# Redesigning a nanobody against an Oleidesulfovibrio Hpt domain

Let's begin with the surface our nanobody covers. The target is an Hpt domain protein from Oleidesulfovibrio, and the site combines a loop near its N-terminus with an alanine-rich helical face, bordered by polar and acidic side chains.

Here is the target: MATRPMELPVFAPDEAAQHLGLRREDVLYLAGMFLQDVKAWRETLETVAVQPDLLRAAAHRLKGEAANLGAQALRAAAFALESAILSGSCRVQTEELRLALLAELEAFAQEMHDGWQGKEAGVSKVTD

And here is the starting nanobody: EVQLVESGGGLVQAGGSLRLSCVASGITSPYGRMAWYRQPPGNERDWVATIIGDYIDYADSVKGRFTVSRDNAKNTLYLQMNSLEPEDTATYYCWDRKNKIWGQGTLVTVSS

Predicted structure:
């Protein structure tokens, strides 16, 4: 039997591939493209930090992006932030959840660099 | 320094209830992601539930029977376990995402 997947893994490409009807390699390609957007997402989340409606909208969009990539930890952090804003949660809670979302964005980026970089396009790459 | 200490485990008859506590000391992010895990004898740790802010999710095997709550004033995460079954026998651990630390665990034994 396969081992149970980690609760909210940083990256679960096989589950994403099954959900989307794609090959695992297609999900890896999409994740690589998203990696090019990480800086822009970081800047967005920083820019809208004190604007609840914009922060909620950014969290909602990022939740959808993360779901399509198998970035389950990132998706859950985005969902928690969006939910807190919709519930009228205090600024302290929403700020902590925004920082947690940024941390999960960086964890995804690190996962892609450590284990997945260079698998697109057939160029020679670091193994691990 | 952040530490997690679980308590509330013990022996209970099938169908019974227990409430576990996880007291966090030194934590600075009271709304952050925490989770309950359990390790049945001779097996690996299984995910039980996660809380992030007010968002809570449960493993299918415990949905409807277990409830997570958090009291930030006491820096305590709770797991209310109802309708316990022998299969719930395990050492229960809490886990904090930010600091990537586990508690020492508290043993729950459910007898038939």
């Amino acid at each position: 039997m396969a081992t149970r997947p980690m609760e909210l893994p940083v990256f679960a490409p096989d589950e994403a591939a099954q959900h989307l009807g794609l090959r695992r390699e297609d999900v890896l390609y999409l994740a690589g493209m998203f990696l090019q957007d990480v800086k822009a997402w970081r800047e967005t989340l920083e820019t809208v930090a004190v604007q609840p409606d914009l922060l909620r909208a950014a969290a909602h969009r990022l939740k959808g992006e993360a779901a399509n990539l198998g970035a389950q930890a990132l998706r859950a952090a985005a969902f928690a932030l969006e939910s807190a804003i919709l519930s009228g949660s205090c600024r302290v809670q929403t700020e902590e959840l925004r920082l947690a979302l940024l941390a999960e964005l960086e964890a995804f980026a690190q996962e892609m660099h450590d284990g997945w970089q260079g698998k697109e396009a057939g160029v020679s790459k670091v193994t691990d | 320094e952040v530490q997690l200490v679980e308590s509330g485990g013990g022996l209970v008859q099938a169908g019974g209830s227990l409430r576990l506590s996880c007291v966090a000391s030194g934590i600075t992010s009271p709304y952050g992601r925490m989770a309950w895990y359990r390790q049945p004898p001779g097996n690996e740790r299984d995910w039980v539930a996660t809380i992030i802010g007010d968002y809570i999710d449960y493993a299918d095997s415990v949905k409807g029977r277990f409830t997570v709550s958090r009291d930030n004033a006491k820096n305590t995460l709770y797991l209310q376990m109802n309708s316990l079954e022998p299969e719930d026998t395990a050492t229960y651990y809490c886990w904090d995402r930010k600091n990537k630390i586990w508690g020492q665990g508290t043993l729950v034994t459910v007898s038939s």

Numbering is sequential along each chain, not by an antibody scheme. Nothing here was measured in a lab: the structures are computed, and each effect is judged from the predicted interface. In every round, a script mutates the best design so far, which we'll call the incumbent.

## Round 1: Arg33Tyr

We start in the binder's CDR1, where Arg33 rests against target Leu8. Arg33Tyr is a large loss for predicted binding.

The tyrosine only grazes Leu8 and Glu104, although binder Ser29 settles against Glu96. With the target's Glu7 and Glu104 nearby, this spot probably favors a positive charge.

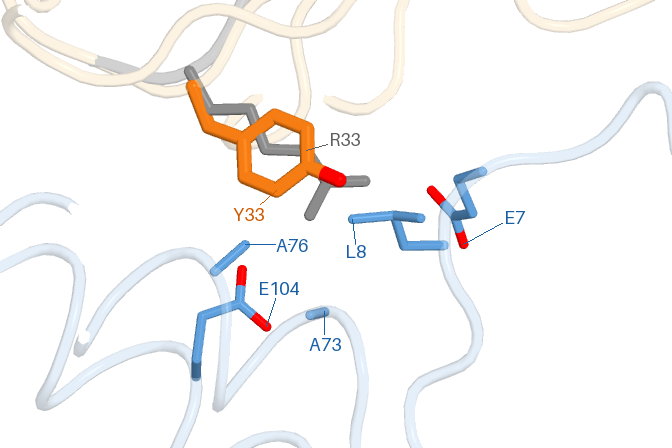
Arg33Tyr near target Glu7, Leu8 and Glu104, with the old side chain gray, the new one orange and target residues blue. Only one of the repeated predictions is pictured each time, with dashes for its possible hydrogen bonds; some don't hold up in repeat predictions, and the text doesn't count them.

## Round 2: Gly53Arg

Over in CDR2, binder Gly53 just brushes target Gln93 and Leu97. The short version for Gly53Arg: likely much worse binding.

The model finds no reliable placement for this variant. Arginine may be too bulky here, or the loop may need a backbone shape that comes easily only to glycine.

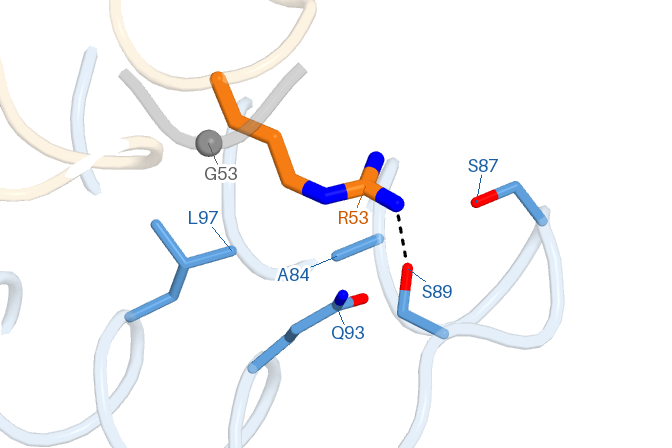
Gly53Arg near target Ser87, Gln93 and Leu97.

## Round 3: Ser29Pro + Tyr31Glu

Both positions are in CDR1. Ser29 skims target Glu96, while Tyr31 lies against Gln93 and Glu96 and makes a backbone hydrogen bond to the latter. By the model's reckoning, this variant is a far weaker binder than the incumbent.

No convincing complex emerges. Glutamate could repel Glu96, and proline could distort the loop, but we can't separate the two.

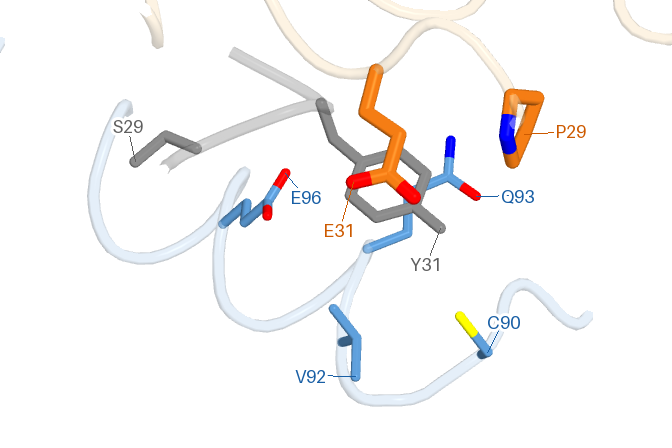
Ser29Pro + Tyr31Glu near target Val92, Gln93 and Glu96.

## Round 4: Arg33Ile + Ile52Leu

Binder Arg33 leans on target Leu8, and Ile52, in CDR2, covers Ala76 and Ala80. The pair is a major loss for predicted binding.

The docking becomes uncertain. Leucine is a modest change in shape, so I suspect the missing arginine, though the mutations are only tested together.

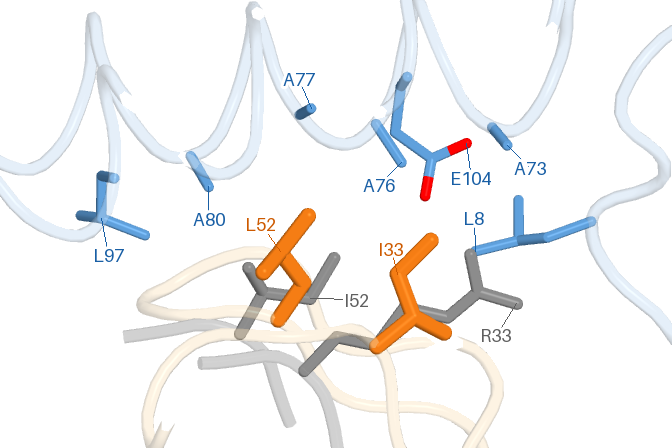
Arg33Ile + Ile52Leu near target Leu8, Ala76, Ala80 and Glu104.

## Round 5: Arg33Leu

Now binder Arg33, the neighbor of target Leu8, changes alone. In short, Arg33Leu likely means worse binding.

Leucine hardly reaches Leu8. Elsewhere, binder Tyr37 packs against Met6 and hydrogen-bonds to its backbone, and Ile52 picks up Ala77. Those contacts may soften the drop relative to tyrosine, but a hydrophobic side chain apparently cannot replace arginine.

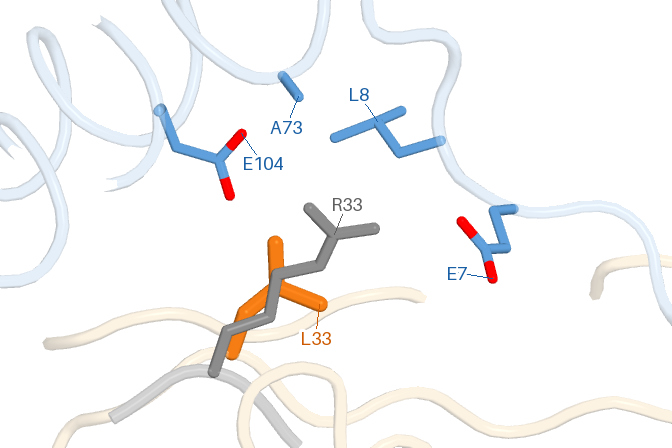
Arg33Leu near target Glu7, Leu8 and Glu104.

## Round 6: Pro30Arg + Ile52Pro

Pro30, in CDR1, sits against target Glu96, and binder Ile52 against Ala76 and Ala80. The model rates this variant a much weaker binder than the incumbent.

It yields no trustworthy arrangement. Removing a proline from one loop and adding one to another could reshape both, whatever arginine might offer Glu96.

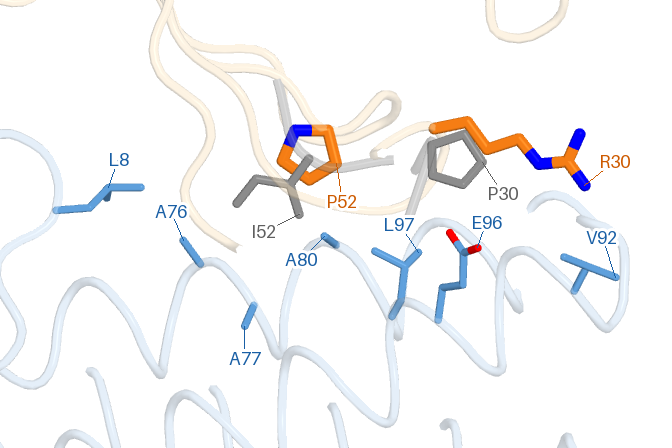
Pro30Arg + Ile52Pro, laid onto the incumbent's pose, near target Ala76, Ala80 and Glu96.

## Round 7: Pro30Lys + Gly53Ala

Again we change binder Pro30, which contacts target Glu96, now with Gly53, at the edge of Gln93 and Leu97. The combination is a steep loss for predicted binding.

The model cannot place it with confidence. Lysine seems a natural partner for glutamate, but either mutation could be disturbing its loop.

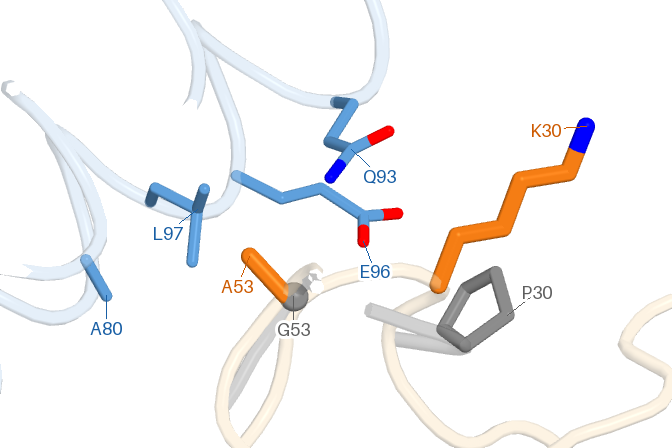
Pro30Lys + Gly53Ala, laid onto the incumbent's pose, near target Gln93, Glu96 and Leu97.

## Round 8: Gly53Ala

Here we add just a methyl group to binder Gly53, which lightly touches target Gln93 and Leu97. The short version: likely far worse binding.

Again there is no dependable pose. So alanine alone could account for the previous round, leaving the lysine's effect unknown. Since small and large replacements both fare badly, glycine probably provides a tight fit or a special backbone turn.

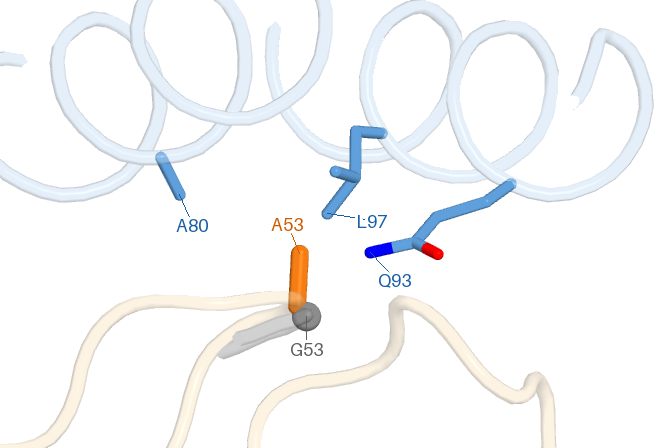
Gly53Ala, laid onto the incumbent's pose, near target Ala80, Gln93 and Leu97.

## Round 9: Tyr31Asp

Back in CDR1, Tyr31 lies across target Gln93 and Glu96, its backbone bonded to Glu96. As modelled, Tyr31Asp is a far weaker binder than the incumbent.

The complex is no longer well defined. Aspartate gives up the ring's broad surface and brings negative charge toward Glu96, and both plausibly hurt.

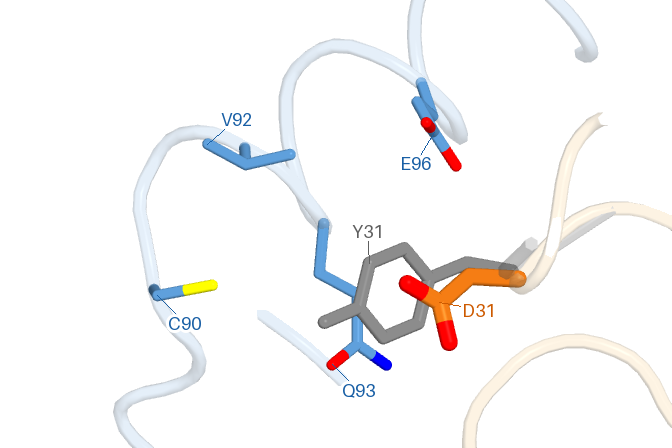
Tyr31Asp, laid onto the incumbent's pose, near target Val92, Gln93 and Glu96.

## Round 10: Tyr31Leu

The same binder tyrosine, against target Gln93 and Glu96, now becomes leucine. Tyr31Leu is a loss for predicted binding.

Leucine keeps only a glancing contact with Glu96. Binder Pro30 gains Val92, Asp54 packs and hydrogen-bonds with Ser83, and Tyr55 loses Ala80. The drop is milder than with aspartate, which suggests that the ring matters and that an acid costs extra.

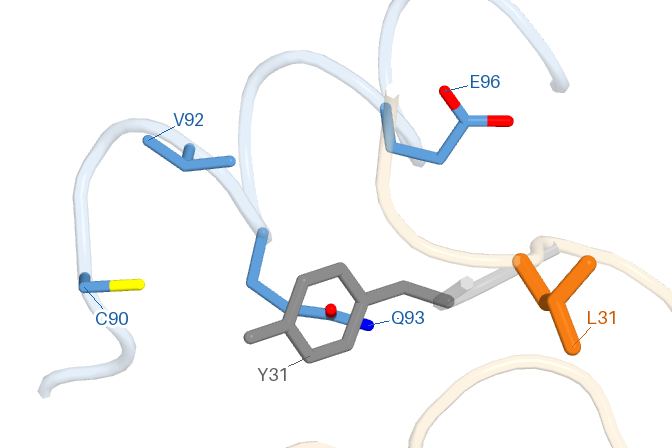
Tyr31Leu near target Val92, Gln93 and Glu96.

## Round 11: Arg97Gln

We move to CDR3, where Arg97 forms a salt bridge with target Glu104. In brief, Arg97Gln likely binds much worse.

The model loses confidence in the docking. Glutamine can hydrogen-bond but is shorter and neutral, so charge pairing probably helps hold this design in place.

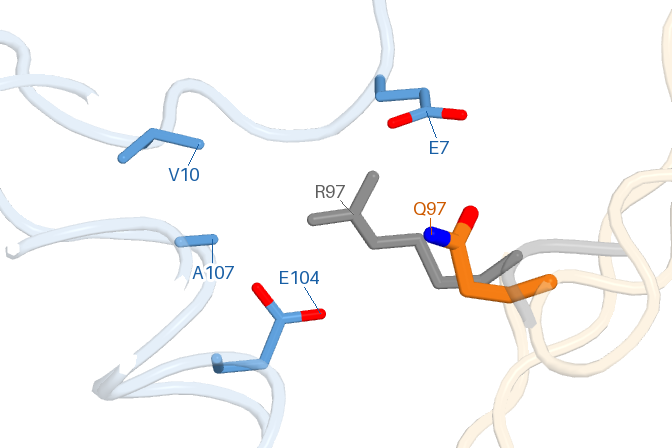
Arg97Gln near target Glu7, Val10 and Glu104.

## Round 12: Arg33Pro + Ile52Arg

Binder Arg33 contacts target Leu8, and Ile52 contacts Ala76 and Ala80. By the model's reckoning, this variant falls far below the incumbent as a binder.

No credible pose appears. Proline removes a charge and constrains the backbone, while arginine puts a charge on a nonpolar patch; either could be responsible.

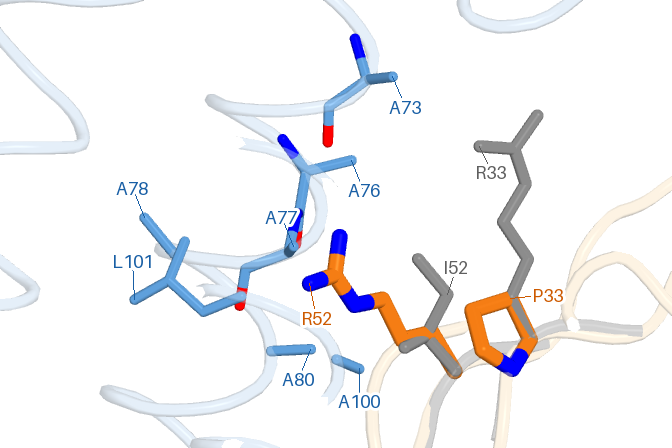
Arg33Pro + Ile52Arg, laid onto the incumbent's pose, near target Ala76, Ala77 and Ala80.

## Round 13: Gly53Ala + Tyr55Gln

Within CDR2, Gly53 skirts target Gln93 and Leu97, and Tyr55 rests on Phe79 and Ala80. Together, these mutations are a large loss for predicted binding.

The placement is unresolved. Gly53Ala does that by itself, so we learn little about the glutamine.

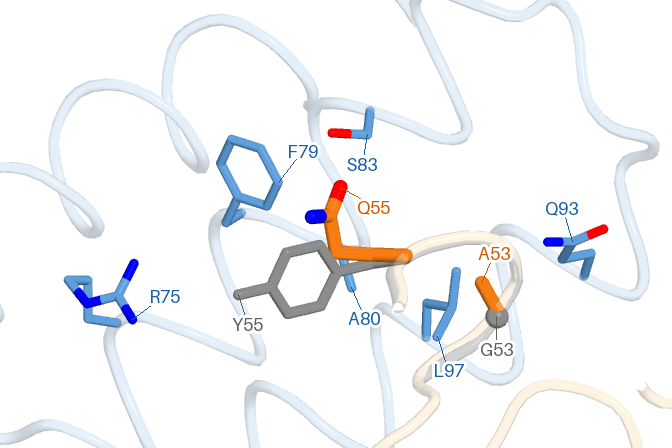
Gly53Ala + Tyr55Gln, laid onto the incumbent's pose, near target Phe79, Ala80 and Gln93.

## Round 14: Ser29Ile + Ala59Val

Ser29, in CDR1, only grazes target Glu96, and Ala59, at the far end of CDR2, has no lasting target contact. The short version for this pair: likely better binding. It becomes the incumbent.

Val59 now packs against target Pro5, while Ile29 makes no consistent contact. The pose also shifts: binder Tyr31 reaches Leu97, Gly32 makes a backbone hydrogen bond to Glu96, Arg33 meets Glu7, and Pro30 leaves Glu96. Valine against proline is a sensible hydrophobic match, but isoleucine could act through the loop's shape, so neither gets sole credit.

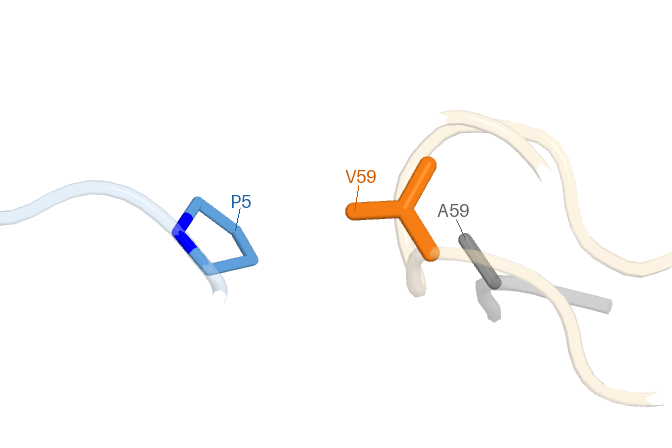
The Ala59Val mutation beside target Pro5.

## Round 15: Ile52Trp

With Ile29 and Val59 in place, we return to binder Ile52, over target Ala76 and Ala80. By the model's reckoning, Ile52Trp is a stronger binder than the incumbent, and we carry it forward.

Tryptophan keeps both alanines and extends to Leu8, Ala77 and Glu104, while binder Asp54 comes against Ser83. Alanines have tiny side chains, so this face likely leaves room for a broad ring. That coverage seems to outweigh what goes: the backbone bonds from Tyr31 and Gly32 to Glu96, and Arg33's packing against Glu7.

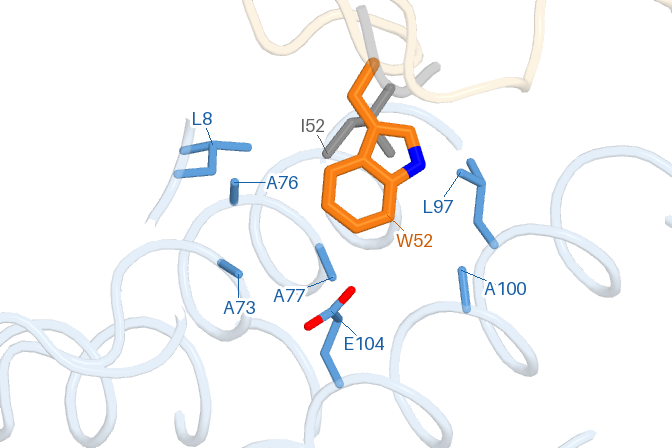
Ile52Trp near target Leu8, Ala76, Ala77 and Glu104.

## Round 16: Tyr31Leu + Tyr55Thr

In the new incumbent, Tyr31 hydrogen-bonds to target Gln93 and lies against it and Glu96. Binder Tyr55 covers Leu8, Ala76 and Phe79. Replacing both is a heavy loss for predicted binding.

The model settles on no clear pose. Tyr31Leu already hurt an earlier design, and losing another ring may compound that, though threonine is not tested alone.

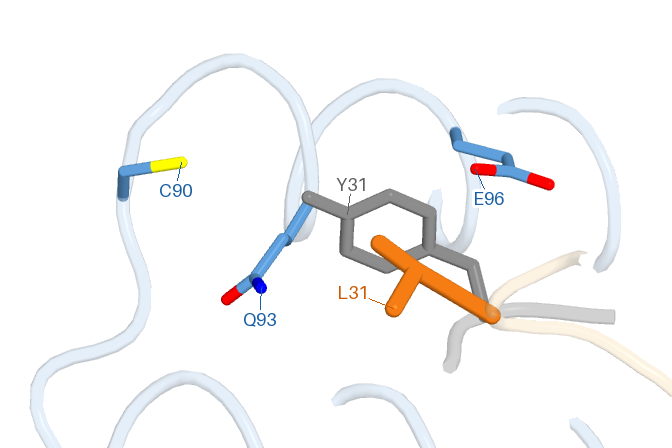
The Tyr31Leu mutation, with the variant laid onto the incumbent's pose, near target Cys90, Gln93 and Glu96.

## Round 17: Arg33Ser

By now, binder Arg33 forms salt bridges with target Glu7 and Glu104, besides touching Leu8. In a phrase, Arg33Ser likely binds far worse.

Serine scarcely reaches Glu7, and binder Trp47 loses Met6. The backbone bonds from Tyr31 and Gly32 to Glu96 return, and Arg97 hydrogen-bonds to the Leu8 backbone. These apparently cannot make up for a long, positive side chain spanning the glutamates.

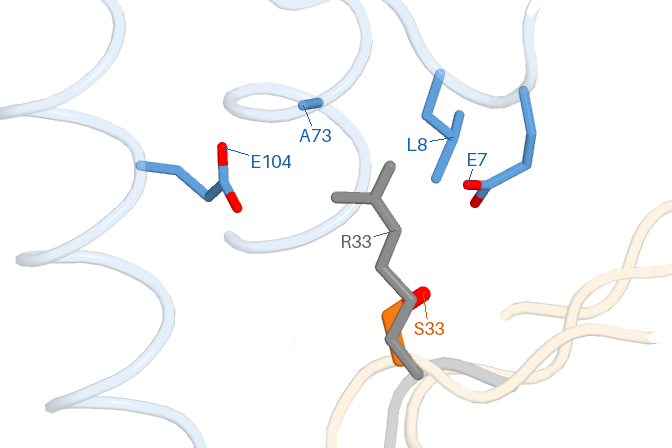
Arg33Ser near target Glu7, Leu8 and Glu104.

## Round 18: Arg33Ala + Val59Ala

Binder Arg33 links target Glu7 and Glu104 beside Leu8, and Val59 sits against Pro5. The double alanine variant is predicted to be a much weaker binder than the incumbent.

Its docking is unreliable. Losing the arginine is probably enough, so this doesn't tell us what Val59 contributes.

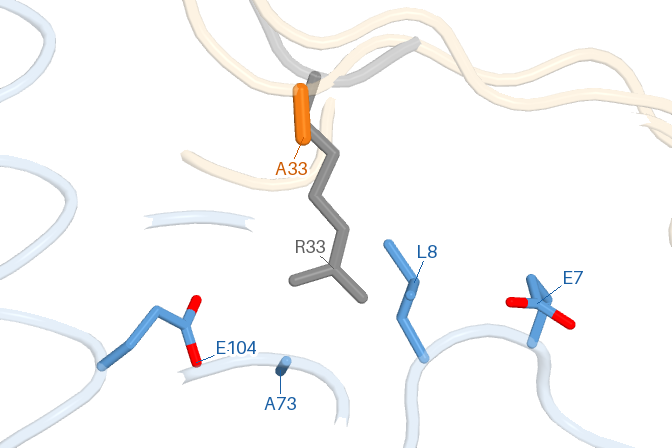
The Arg33Ala mutation near target Glu7, Leu8 and Glu104.

## Round 19: Tyr55Asp

Binder Tyr55 lies in a hydrophobic patch formed by target Leu8, Ala76 and Phe79. Tyr55Asp is a large loss for predicted binding.

No well-supported complex remains. Aspartate is presumably too short to cover the patch, and burying its charge there would be costly.

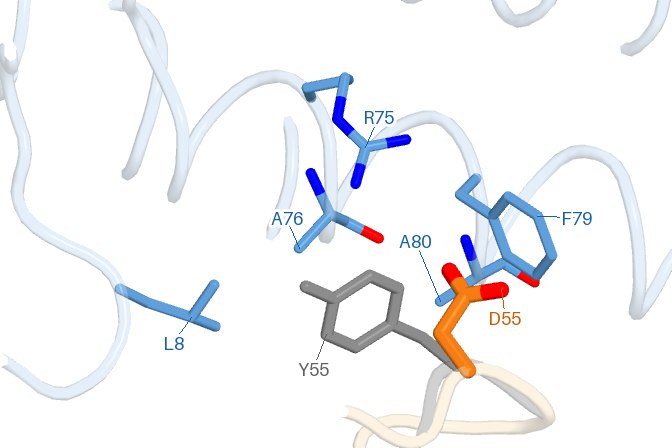
Tyr55Asp, laid onto the incumbent's pose, near target Leu8, Ala76 and Phe79.

## The resulting design

The best design overall carries Ser29Ile + Ile52Trp + Ala59Val. It is predicted to bind far better than the start, and the model is confident in its interface.

Here is its sequence: EVQLVESGGGLVQAGGSLRLSCVASGITIPYGRMAWYRQPPGNERDWVATIWGDYIDYVDSVKGRFTVSRDNAKNTLYLQMNSLEPEDTATYYCWDRKNKIWGQGTLVTVSS

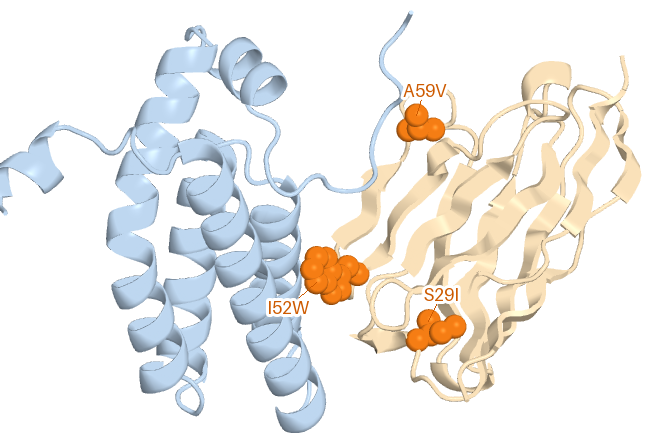
The whole final complex, target pale blue and binder pale orange, with side chains that differ from the start as orange spheres.

## What this target wants

So what do the predictions favor? On the nonpolar face, aromatic rings: binder Trp52 over target Leu8, Ala76, Ala77 and Ala80, and Tyr55 against Leu8, Ala76 and Phe79. They also favor Tyr31 against Gln93 and Glu96, and glycine at binder position 53.

Toward target Glu7 and Glu104, they favor arginine at binder position 33. Arg97 matters in the starting design, so I would keep it, although its salt bridge is not among the final design's main contacts.

Along the target's N-terminal loop, framework Glu44 and Asp46 pair with Arg4, and the Arg45 backbone bonds to it. Binder Trp47 covers Met6 and Glu7, and Thr50 hydrogen-bonds to Glu7, as Asp54 does to Ser83 on the helix. None of these binder residues is tested by mutation. Val59, against Pro5, is favored together with Ile29.

And what do the predictions advise against? Neutral replacements for Arg33 or Arg97, a side chain at position 53, and trading away the rings at 31 and 55, especially for an acid.